# Designing a nanobody against a Stappiaceae surface antigen domain

The target is a surface antigen domain-containing protein from Stappiaceae, and the sequence shown may be one domain of it.

Target sequence: MLAACSPTASVKPDAQSNTVLTNQDQRLARGAFQNALEKSMSGKSVTWKNAATGASGSITPVKTWKTSAGVYCREYRERIRLASGQSQTNKGSACRSKGGTWQTA

The starting binder is a nanobody of 118 residues, numbered here sequentially along the chain: QVQLQESGGGLVQPGGSLRLSCIASGRTSGIHAMGWFRQVPGKERTFVSGIDLDDGSTYYVNSVKGRFTISRDRAKNTVYLQMNSLKPEDTAVYYCAANEKYEPEEYWGQGTQVTVSS

Structure prediction before any mutation:
């Protein structure tokens, strides 16, 4: 029998009170980000939800422009909600790289 | 396409137990997460419990921790939610959900009613 090491009792009953995105949450979010910026019209959201953690989010492109160098860029709004109820709204911009992926500015 | 089918809902008295099942069928090899959400009329669907199918990690909302247990049968592409010590506040339609690894879309079942009343 292992020494009587038990988990600390100070953990709240919600042992998976997810206050940060897990690796799988981040993969889903990155997929939604790329999908929205590549394919969605401005104003149309792409959402994601992790059935394991209950985390969710959305990406909404807001406007699109092309730089003088011919690079496509988009402004977007992002919402993230954790199963704990914690939520966050962000705005940003990203530009399409030569490799075909959108990278934040 | 992935199709999810829930079963096991019903009417129970407070303190009772139910076991929900969710069977995934179709192109299931890419499913990485499955879980349960619940909805009362007029409110948003909320997370109850989920399981990461790659590493087995389980997650629970605080209000069900210690009363509900999620488990899986990998060979049957099935997840279970054992619901013990049920309370009237657990009354809802319970939905199964699943995700593929890199796809932002999720799959949903049709829902199964759980009613806890005396």
């Amino acid at each position: 029998m292992l020494a009587a090491c038990s988990p600390t009792a100070s953990v709240k009953p919600d042992a998976q009170s997810n206050t940060v995105l897990t690796n799988q949450d981040q993969r889903l979010a990155r997929g939604a980000f790329q999908n929205a910026l590549e394919k969605s019209m401005s104003g149309k959201s792409v959402t994601w939800k992790n059935a394991a953690t209950g985390a969710s989010g959305s990406i909404t492109p807001v406007k699109t422009w092309k730089t003088s160098a011919g690079v496509y860029c988009r402004e977007y709004r992002e919402r993230i909600r954790l199963a704990s109820g914690q939520s966050q709204t962000n705005k940003g911009s990203a530009c399409r790289s030569k490799g075909g992926t959108w990278q934040t500015a | 396409q992935v199709q999810l089918q829930e079963s096991g809902g019903g009417l129970v008295q407070p303190g009772g137990s139910l076991r929900l099942s969710c069977i995934a069928s179709g192109r299931t090899s890419g499913i990485h997460a499955m879980g349960w959400f619940r909805q009362v009329p007029g409110k948003e669907r909320t997370f109850v419990s989920g399981i990461d199918l790659d590493d087995g990690s389980t997650y629970y909302v605080n209000s069900v921790k210690g009363r509900f247990t999620i488990s899986r049968d990998r060979a049957k592409n099935t997840v279970y939610l054992q619901m013990n010590s049920l309370k009237p506040e657990d009354t809802a339609v319970y939905y199964c959900a699943a995700n593929e690894k890199y796809e932002p879309e999720e799959y949903w079942g049709q829902g199964t009613q759980v009613t806890v009343s005396s």

Every structure and every outcome described below was computed by a structural model, not measured; the effects are plausible but unverified.

## Alanine 33 to lysine, with proline 104 to threonine

The first variant changed two binder loops at once: alanine 33 to lysine in CDR1 and proline 104 to threonine in CDR3. It ranked far lower than the starting design, which remained the current lead. In the starting design, the binder's Ala33 packed against the target's Ala51 and Ala52, while its Pro104 rested on the target's Ala32 and Val46. The model could not place the variant with confidence, so there were no new contacts to read. A long, charged lysine probably suited the small, nonpolar pair of alanines poorly, but this variant alone could not separate the two substitutions.

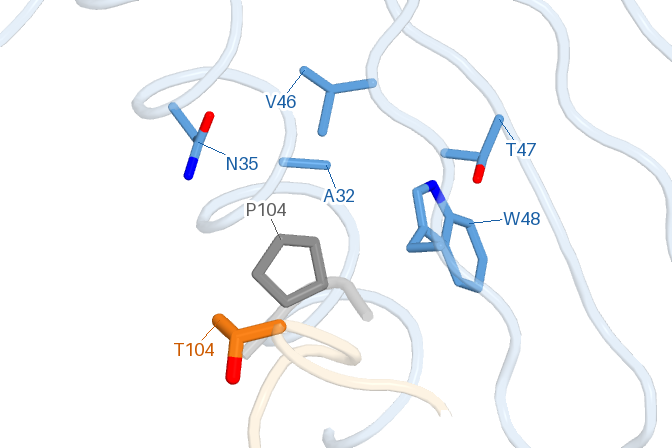
Proline 104 to threonine, with the variant laid onto the earlier design's pose: old side chain gray, new one orange, and the target's Ala32, Asn35, Val46, Thr47 and Trp48 blue. Here and below, any dashes link polar atoms that lie close in one sampled model; some don't hold up in repeat predictions, and the text doesn't count them.

## Lysine 101 to glutamate, with glutamate 105 to aspartate

The next variant carried two CDR3 substitutions, lysine 101 to glutamate and glutamate 105 to aspartate. It ranked higher than the starting design and became the current lead. The binder's Lys101 had made only marginal contact with the target's Arg27 and Leu28; Glu101 packed against Arg27 and formed a salt bridge with it. Replacing a positive charge with a negative one beside an arginine is a likely reason for the gain. Residue 105 had no steady target contact before or after, though its share in the result was not isolated. Elsewhere, the backbone of the binder's His32 gained a hydrogen bond to the target's Gln24, while the binder's Glu44 lost its salt bridge with the target's Arg81 and its Glu106 lost most of its contact with Lys49.

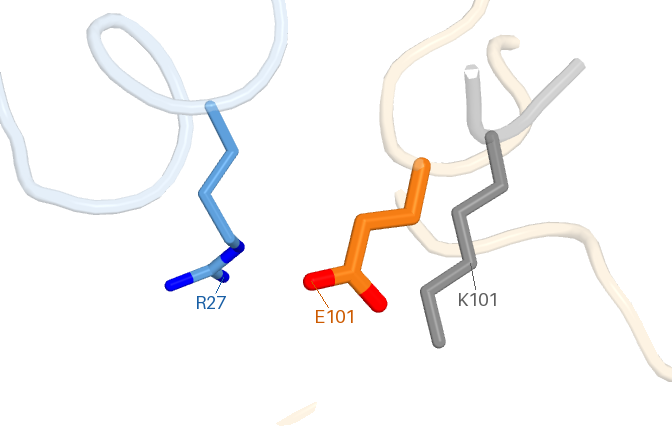
Lysine 101 to glutamate, beside the target's Arg27.

## Glycine 56 to leucine

Glycine 56 to leucine, in CDR2, was predicted to be neutral, and the current lead was kept. Neither the glycine nor the leucine had a steady contact with the target. The added nonpolar bulk apparently had no target surface to cover, which would fit the lack of change.

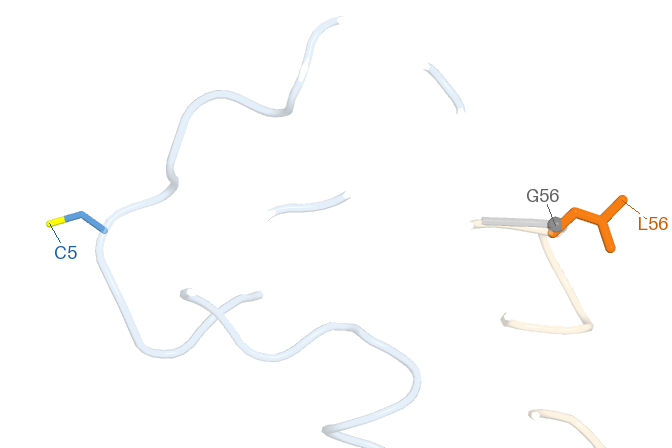
Glycine 56 to leucine, with the target's Cys5 the nearest residue drawn.

## Proline 104 to phenylalanine

Proline 104 to phenylalanine, in CDR3, left the predicted affinity about where it was, so the lead did not change. Pro104 had packed on the target's Ala32 and Val46. Phe104 kept Ala32, gave up Val46 and added Gly31 and Asn35. Around it, the binder's Phe37 reached the target's Gly54, Glu44 regained its salt bridge with Arg81, and Glu106 packed on Lys49 again. Against that, the binder's Glu101 and Tyr102 both stopped packing on the target's Arg27. Gains and losses may simply have offset one another.

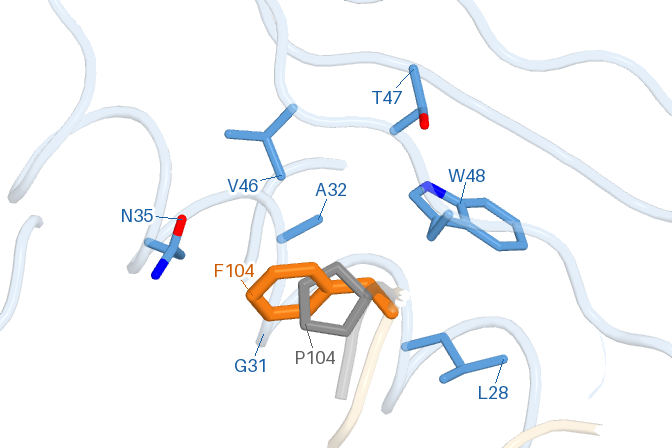
Proline 104 to phenylalanine, near the target's Leu28, Gly31, Ala32, Asn35, Val46, Thr47 and Trp48.

## Tyrosine 102 to glycine

Tyrosine 102 to glycine removed a large aromatic side chain from CDR3. The variant was inferior to the current lead by the score and was not carried forward. Tyr102 had packed on the target's Arg27; Gly102 had no steady target contact, and the neighboring Glu101 also stopped packing on that arginine. Losing the aromatic surface over Arg27 is a reasonable explanation for the predicted cost in this version of the binder.

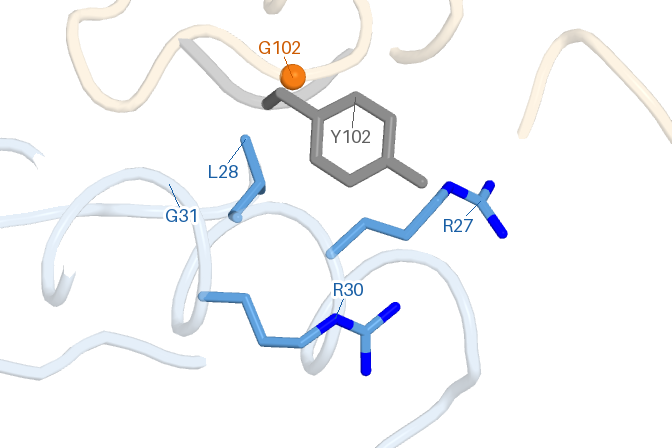
Tyrosine 102 to glycine, near the target's Arg27, Leu28, Arg30 and Gly31.

## Glutamate 106 to alanine

Glutamate 106 to alanine, near the end of CDR3, increased the predicted affinity, and the variant became the current lead. The local contacts hardly moved: both Glu106 and Ala106 only grazed the target's Lys49. The one recorded gain was that the binder's Pro104 now packed on the target's Gly31. Removing a negative charge near a lysine would not ordinarily be expected to help, and these contacts do not explain why it did.

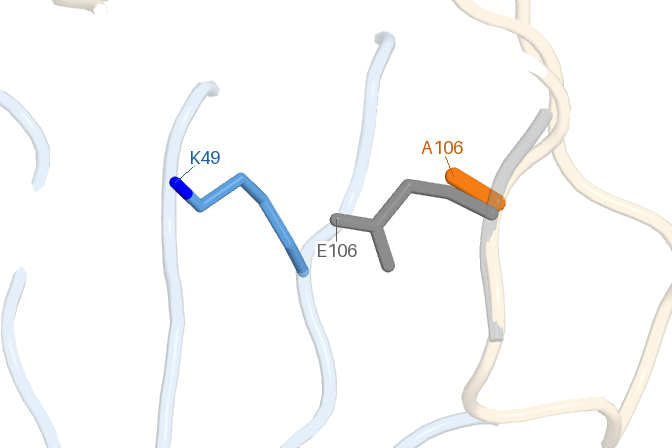
Glutamate 106 to alanine, beside the target's Lys49.

## Tyrosine 102 to methionine

Tyrosine 102 to methionine returned to the CDR3 position beside the target's Arg27, this time with a flexible, nonpolar side chain. It was predicted to be neutral, and the lead stood. Met102 packed on Arg27 just as Tyr102 had. The binder's Tyr59 gained a contact with the target's Thr22, while Pro104 lost its contact with Gly31. Methionine was probably large enough to stand in for the aromatic ring here.

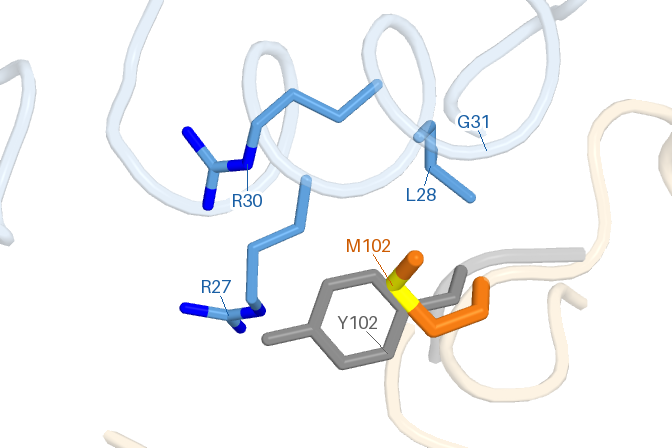
Tyrosine 102 to methionine, near the target's Arg27, Leu28, Arg30 and Gly31.

## Methionine 34 to tryptophan

Methionine 34 to tryptophan placed a much larger side chain in CDR1, and the variant scored level with the current lead, which was retained. Both Met34 and Trp34 made only slight contact with the target's Ala51 and Ala52. The surroundings shifted more: the binder's Phe37 packed on the target's Gly54, and Pro104 formed a backbone-to-backbone hydrogen bond with Lys49. In exchange, Tyr59 lost Ala52, Glu101 stopped packing on Arg27 and Pro104 lost Gly31. These mixed changes offered no clear advantage.

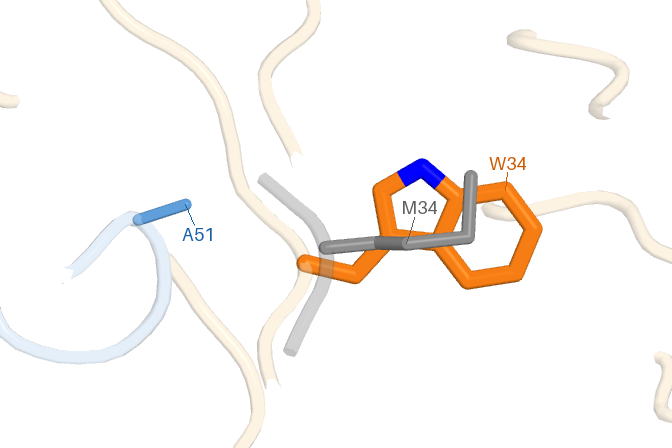
Methionine 34 to tryptophan, near the target's Ala51.

## Glycine 50 to aspartate, with aspartate 54 to isoleucine

Two CDR2 substitutions were made together, glycine 50 to aspartate and aspartate 54 to isoleucine. Predicted affinity decreased sharply, and the current lead stayed in place. In that lead, the binder's Gly50 lay lightly against the target's Ala51 and Ala52, and its Asp54 held a salt bridge with the target's Arg27. The variant had no trustworthy pose. Isoleucine cannot form that salt bridge, and aspartate brought charge and bulk to the alanines, so either substitution could have contributed.

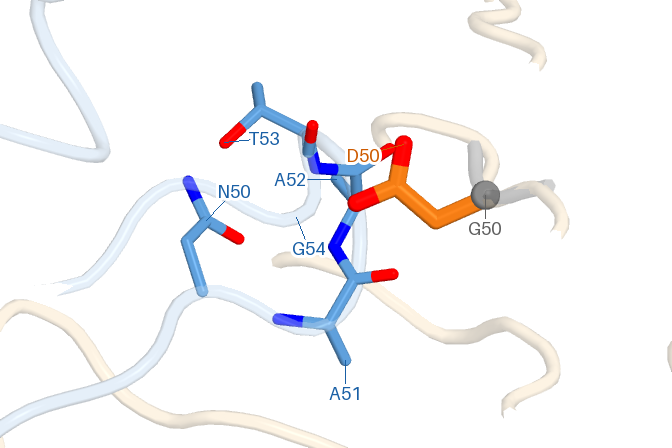
Glycine 50 to aspartate, laid onto the earlier design's pose, near the target's Asn50, Ala51, Ala52, Thr53 and Gly54.

## Glycine 35 to serine

Glycine 35 to serine was a small change in CDR1, adding only a short polar side chain. It was nevertheless predicted to be strongly deleterious, and the lead was unchanged. Gly35 had just touched the target's Ala51, and with serine the model no longer settled on a reliable placement. There may have been little room at this position even for a small side chain, although such a slight original contact does not prove it.

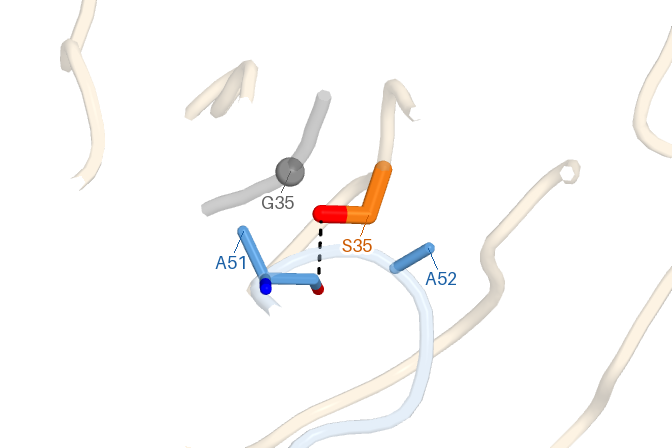
Glycine 35 to serine, near the target's Ala51 and Ala52.

## Tyrosine 102 to glycine, on the updated lead

Tyrosine 102 to glycine was tried again, now in a binder that carried Ala106 in place of Glu106. This time the variant ranked higher and became the current lead. As before, the packing of Tyr102 on the target's Arg27 disappeared and Gly102 made no steady contact. The binder's Glu101 lost both its packing and its salt bridge with Arg27, and Asn99 no longer packed on the target's Leu28. Other parts of the binder gained: Phe37 packed on the target's Gly54, Tyr59 on Thr22, and Pro104 formed a backbone-to-backbone hydrogen bond with Lys49. These new contacts may have outweighed the lost ones. The residue at 106 was the only sequence difference from the earlier attempt, so the value of glycine 102 appeared to depend on its context.

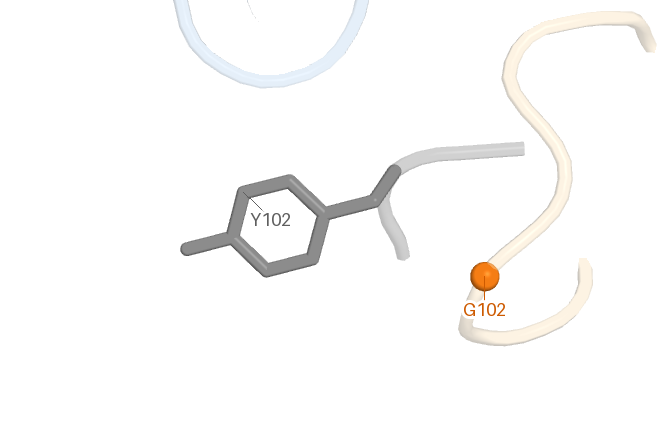
Tyrosine 102 to glycine, with the old binder laid onto the new pose and no target residue close enough to be drawn.

## Glycine 35 to valine, with aspartate 105 to leucine

This variant combined glycine 35 to valine in CDR1 with aspartate 105 to leucine in CDR3. It ranked far below the current lead, which was kept. Gly35 still lay lightly against the target's Ala51. Asp105, by now engaged with the target, hydrogen-bonded to Thr47 and packed on Thr47 and Trp48. No confident arrangement emerged for the variant. Leucine could not have preserved the side chain's hydrogen bond, but valine is bulkier than the serine that had already failed at position 35, so the blame cannot be assigned to either substitution alone.

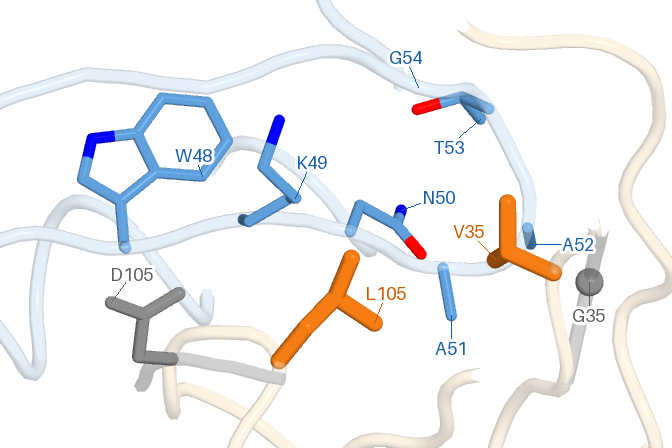
Glycine 35 to valine and aspartate 105 to leucine, laid onto the earlier design's pose, near the target's Trp48, Lys49, Asn50, Ala51, Ala52, Thr53 and Gly54.

## Glycine 50 to methionine

Glycine 50 to methionine tested a long, nonpolar side chain in CDR2. It was far inferior by the score, and the lead did not move. Gly50 had touched the target's Ala51 and Ala52 only lightly; with methionine, the model lost its confident pose. Because this substitution was made alone and carried no charge, size is the likeliest problem.

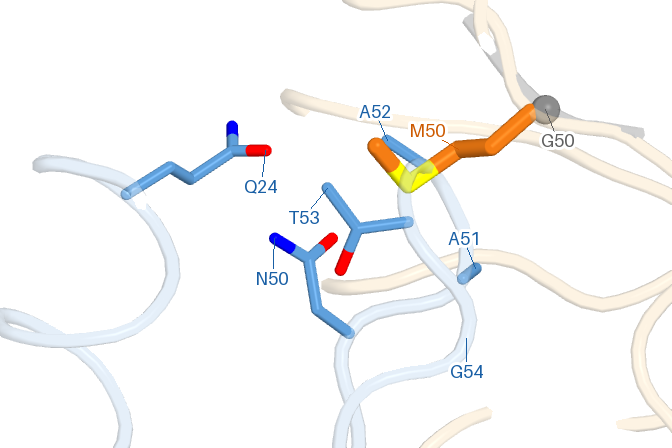
Glycine 50 to methionine, laid onto the earlier design's pose, near the target's Gln24, Asn50, Ala51, Ala52, Thr53 and Gly54.

## Threonine 58 to lysine

Threonine 58 to lysine, also in CDR2, was predicted to be neutral, leaving the current lead as it was. Thr58 had no steady contact with the target, and Lys58 only brushed the target's Ala15 and Gln16. Neither of those residues carries a charge for lysine to pair with, which may be why the longer side chain brought no benefit.

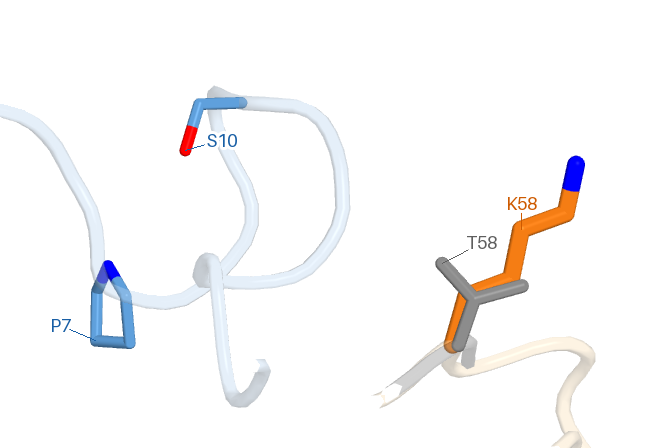
Threonine 58 to lysine, near the target's Pro7 and Ser10.

## Asparagine 99 to leucine

Asparagine 99 to leucine replaced a polar CDR3 side chain with a nonpolar one of similar size. Predicted affinity fell steeply, and the lead was retained. The side chain of Asn99 had hydrogen-bonded to the backbone of the target's Lys49 and Ala51. Leu99 packed on the target's Leu28 instead, but it could not make those hydrogen bonds, a probable cause of the drop. The binder's Tyr59 gained Ala15, and the backbone of its Tyr60 gained a hydrogen bond to Asn18. Meanwhile, Phe37 lost Ala51, Pro104 lost Ala32 and Asp105 lost Thr47.

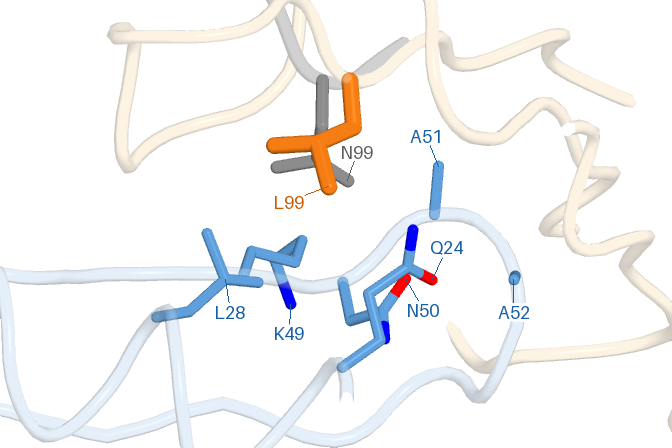
Asparagine 99 to leucine, near the target's Gln24, Leu28, Lys49, Asn50, Ala51 and Ala52.

## Tyrosine 59 to arginine, with asparagine 99 to tyrosine

Tyrosine 59 to arginine in CDR2 was paired with asparagine 99 to tyrosine in CDR3. The variant ranked far lower, so the current lead continued. Tyr59 had packed on the target's Thr22, Ala52 and Thr53, while Asn99 had held its hydrogen bonds to the backbone of Lys49 and Ala51. The variant yielded no dependable pose. The loss of Asn99 was probably harmful, given the result with leucine, but the effect of arginine 59 remained unresolved.

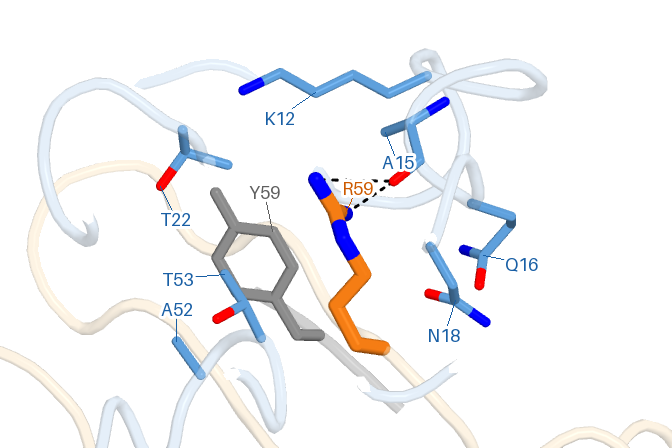
Tyrosine 59 to arginine, near the target's Lys12, Ala15, Gln16, Asn18, Thr22, Ala52 and Thr53.

## Threonine 58 to leucine

Threonine 58 to leucine revisited CDR2 with a nonpolar side chain. The score showed no meaningful change, and the current lead was kept. Neither Thr58 nor Leu58 made steady contact with the target. Like the lysine before it, leucine seemed to have too little target surface within reach to matter.

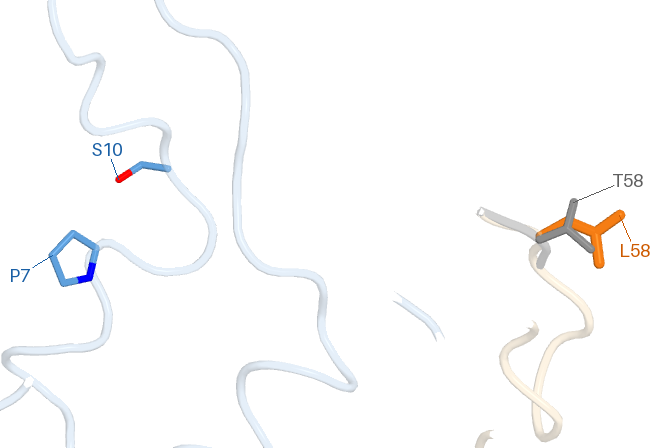
Threonine 58 to leucine, near the target's Pro7 and Ser10.

## Proline 104 to threonine, alone

Proline 104 to threonine was now made without any change at position 33. It was predicted to be neutral, so the lead was not replaced. Pro104 had packed on the target's Ala32 and Trp48 and shared a backbone-to-backbone hydrogen bond with Lys49. Thr104 kept all of these, packed on Gly31 as well, and used its side chain to hydrogen-bond to the backbone of Thr47. The binder's Asp105, however, stopped packing on Trp48, which may have offset the gain. Threonine was therefore tolerated here, making lysine 33 the likelier culprit in the first variant, although the rest of the binder had changed since then.

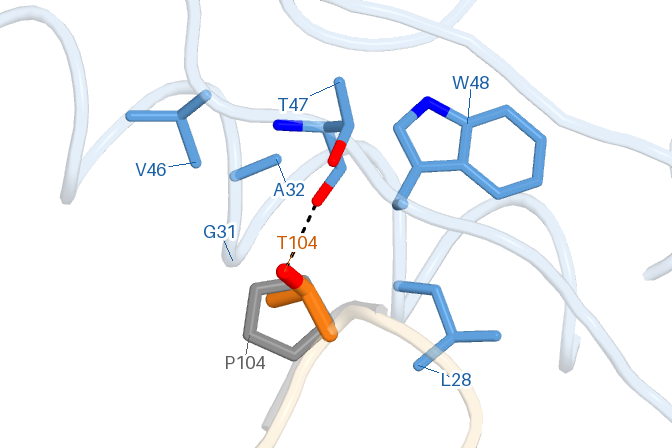
Proline 104 to threonine, near the target's Leu28, Gly31, Ala32, Val46, Thr47 and Trp48.

## Glycine 50 to isoleucine

Glycine 50 to isoleucine put a branched, nonpolar side chain at the CDR2 position facing the target's Ala51 and Ala52. It was predicted to be highly deleterious, and the current lead held. The light contacts of Gly50 gave way to a variant with no confident pose. As with methionine, the added bulk is the most likely explanation.

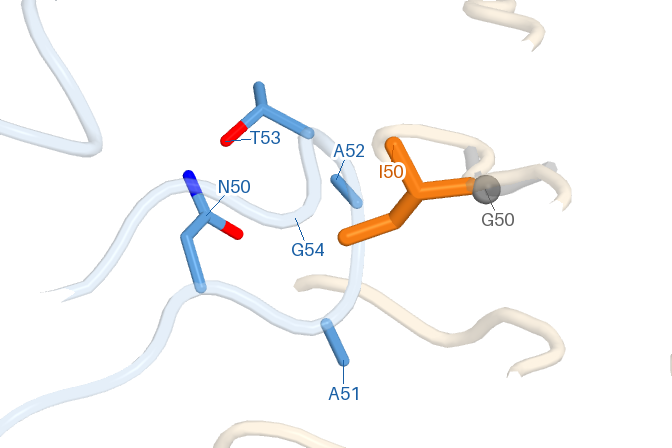
Glycine 50 to isoleucine, laid onto the earlier design's pose, near the target's Asn50, Ala51, Ala52, Thr53 and Gly54.

## The final design

The best design overall was the variant that brought in glycine 102 on top of alanine 106. It differed from the starting binder by four CDR3 substitutions: lysine 101 to glutamate, tyrosine 102 to glycine, glutamate 105 to aspartate and glutamate 106 to alanine. It ranked far higher than the starting design, with a confidently predicted interface.

Final binder sequence: QVQLQESGGGLVQPGGSLRLSCIASGRTSGIHAMGWFRQVPGKERTFVSGIDLDDGSTYYVNSVKGRFTISRDRAKNTVYLQMNSLKPEDTAVYYCAANEEGEPDAYWGQGTQVTVSS

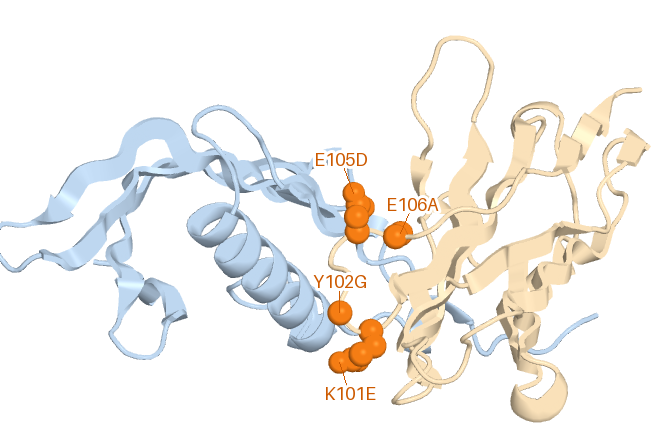
The whole final complex, with the target pale blue, the binder pale orange, and the side chains that differ from the start shown as orange spheres.

## What this target wants from a binder

The predictions favor a compact binder surface against the target's Ala51 and Ala52. Glycine should stay at position 50, where methionine and isoleucine each failed alone, and at position 35, where even serine did. Alanine 33 also suited this patch; lysine there is best avoided, though it was tested only alongside another change.

Beside this patch, position 99 needs a polar side chain able to hydrogen-bond to the target's backbone at Lys49 and Ala51. Asparagine did this, and leucine did not. The aromatic residues Phe37, Phe47 and Tyr59 covered the neighboring surface, reaching Thr53 and Gly54 among others. They are sensible to keep, although only Tyr59 was varied, and never by itself.

Position 104 was forgiving: proline, phenylalanine and threonine scored alike where compared directly. At position 105, aspartate is a reasonable choice for its contacts with Thr47 and Trp48, but its own contribution was never isolated. Alanine was favored over glutamate at position 106, for reasons the contacts left open.

Around the target's Arg27, negative charge is a sensible choice. Glutamate 101 arrived in a successful pair, yet its salt bridge was absent from the final design, so that contact was not essential. Aspartate 54 also paired with Arg27 at one stage, and its replacement was tested only together with a change at glycine 50. Position 102 depended on context, with glycine favored only once alanine 106 was present. Positions 56 and 58 offered little leverage, since larger side chains there found no useful contact. Overall, the predictions favor keeping the central contacts small and well matched over adding bulk, and retesting a substitution when its neighbors change.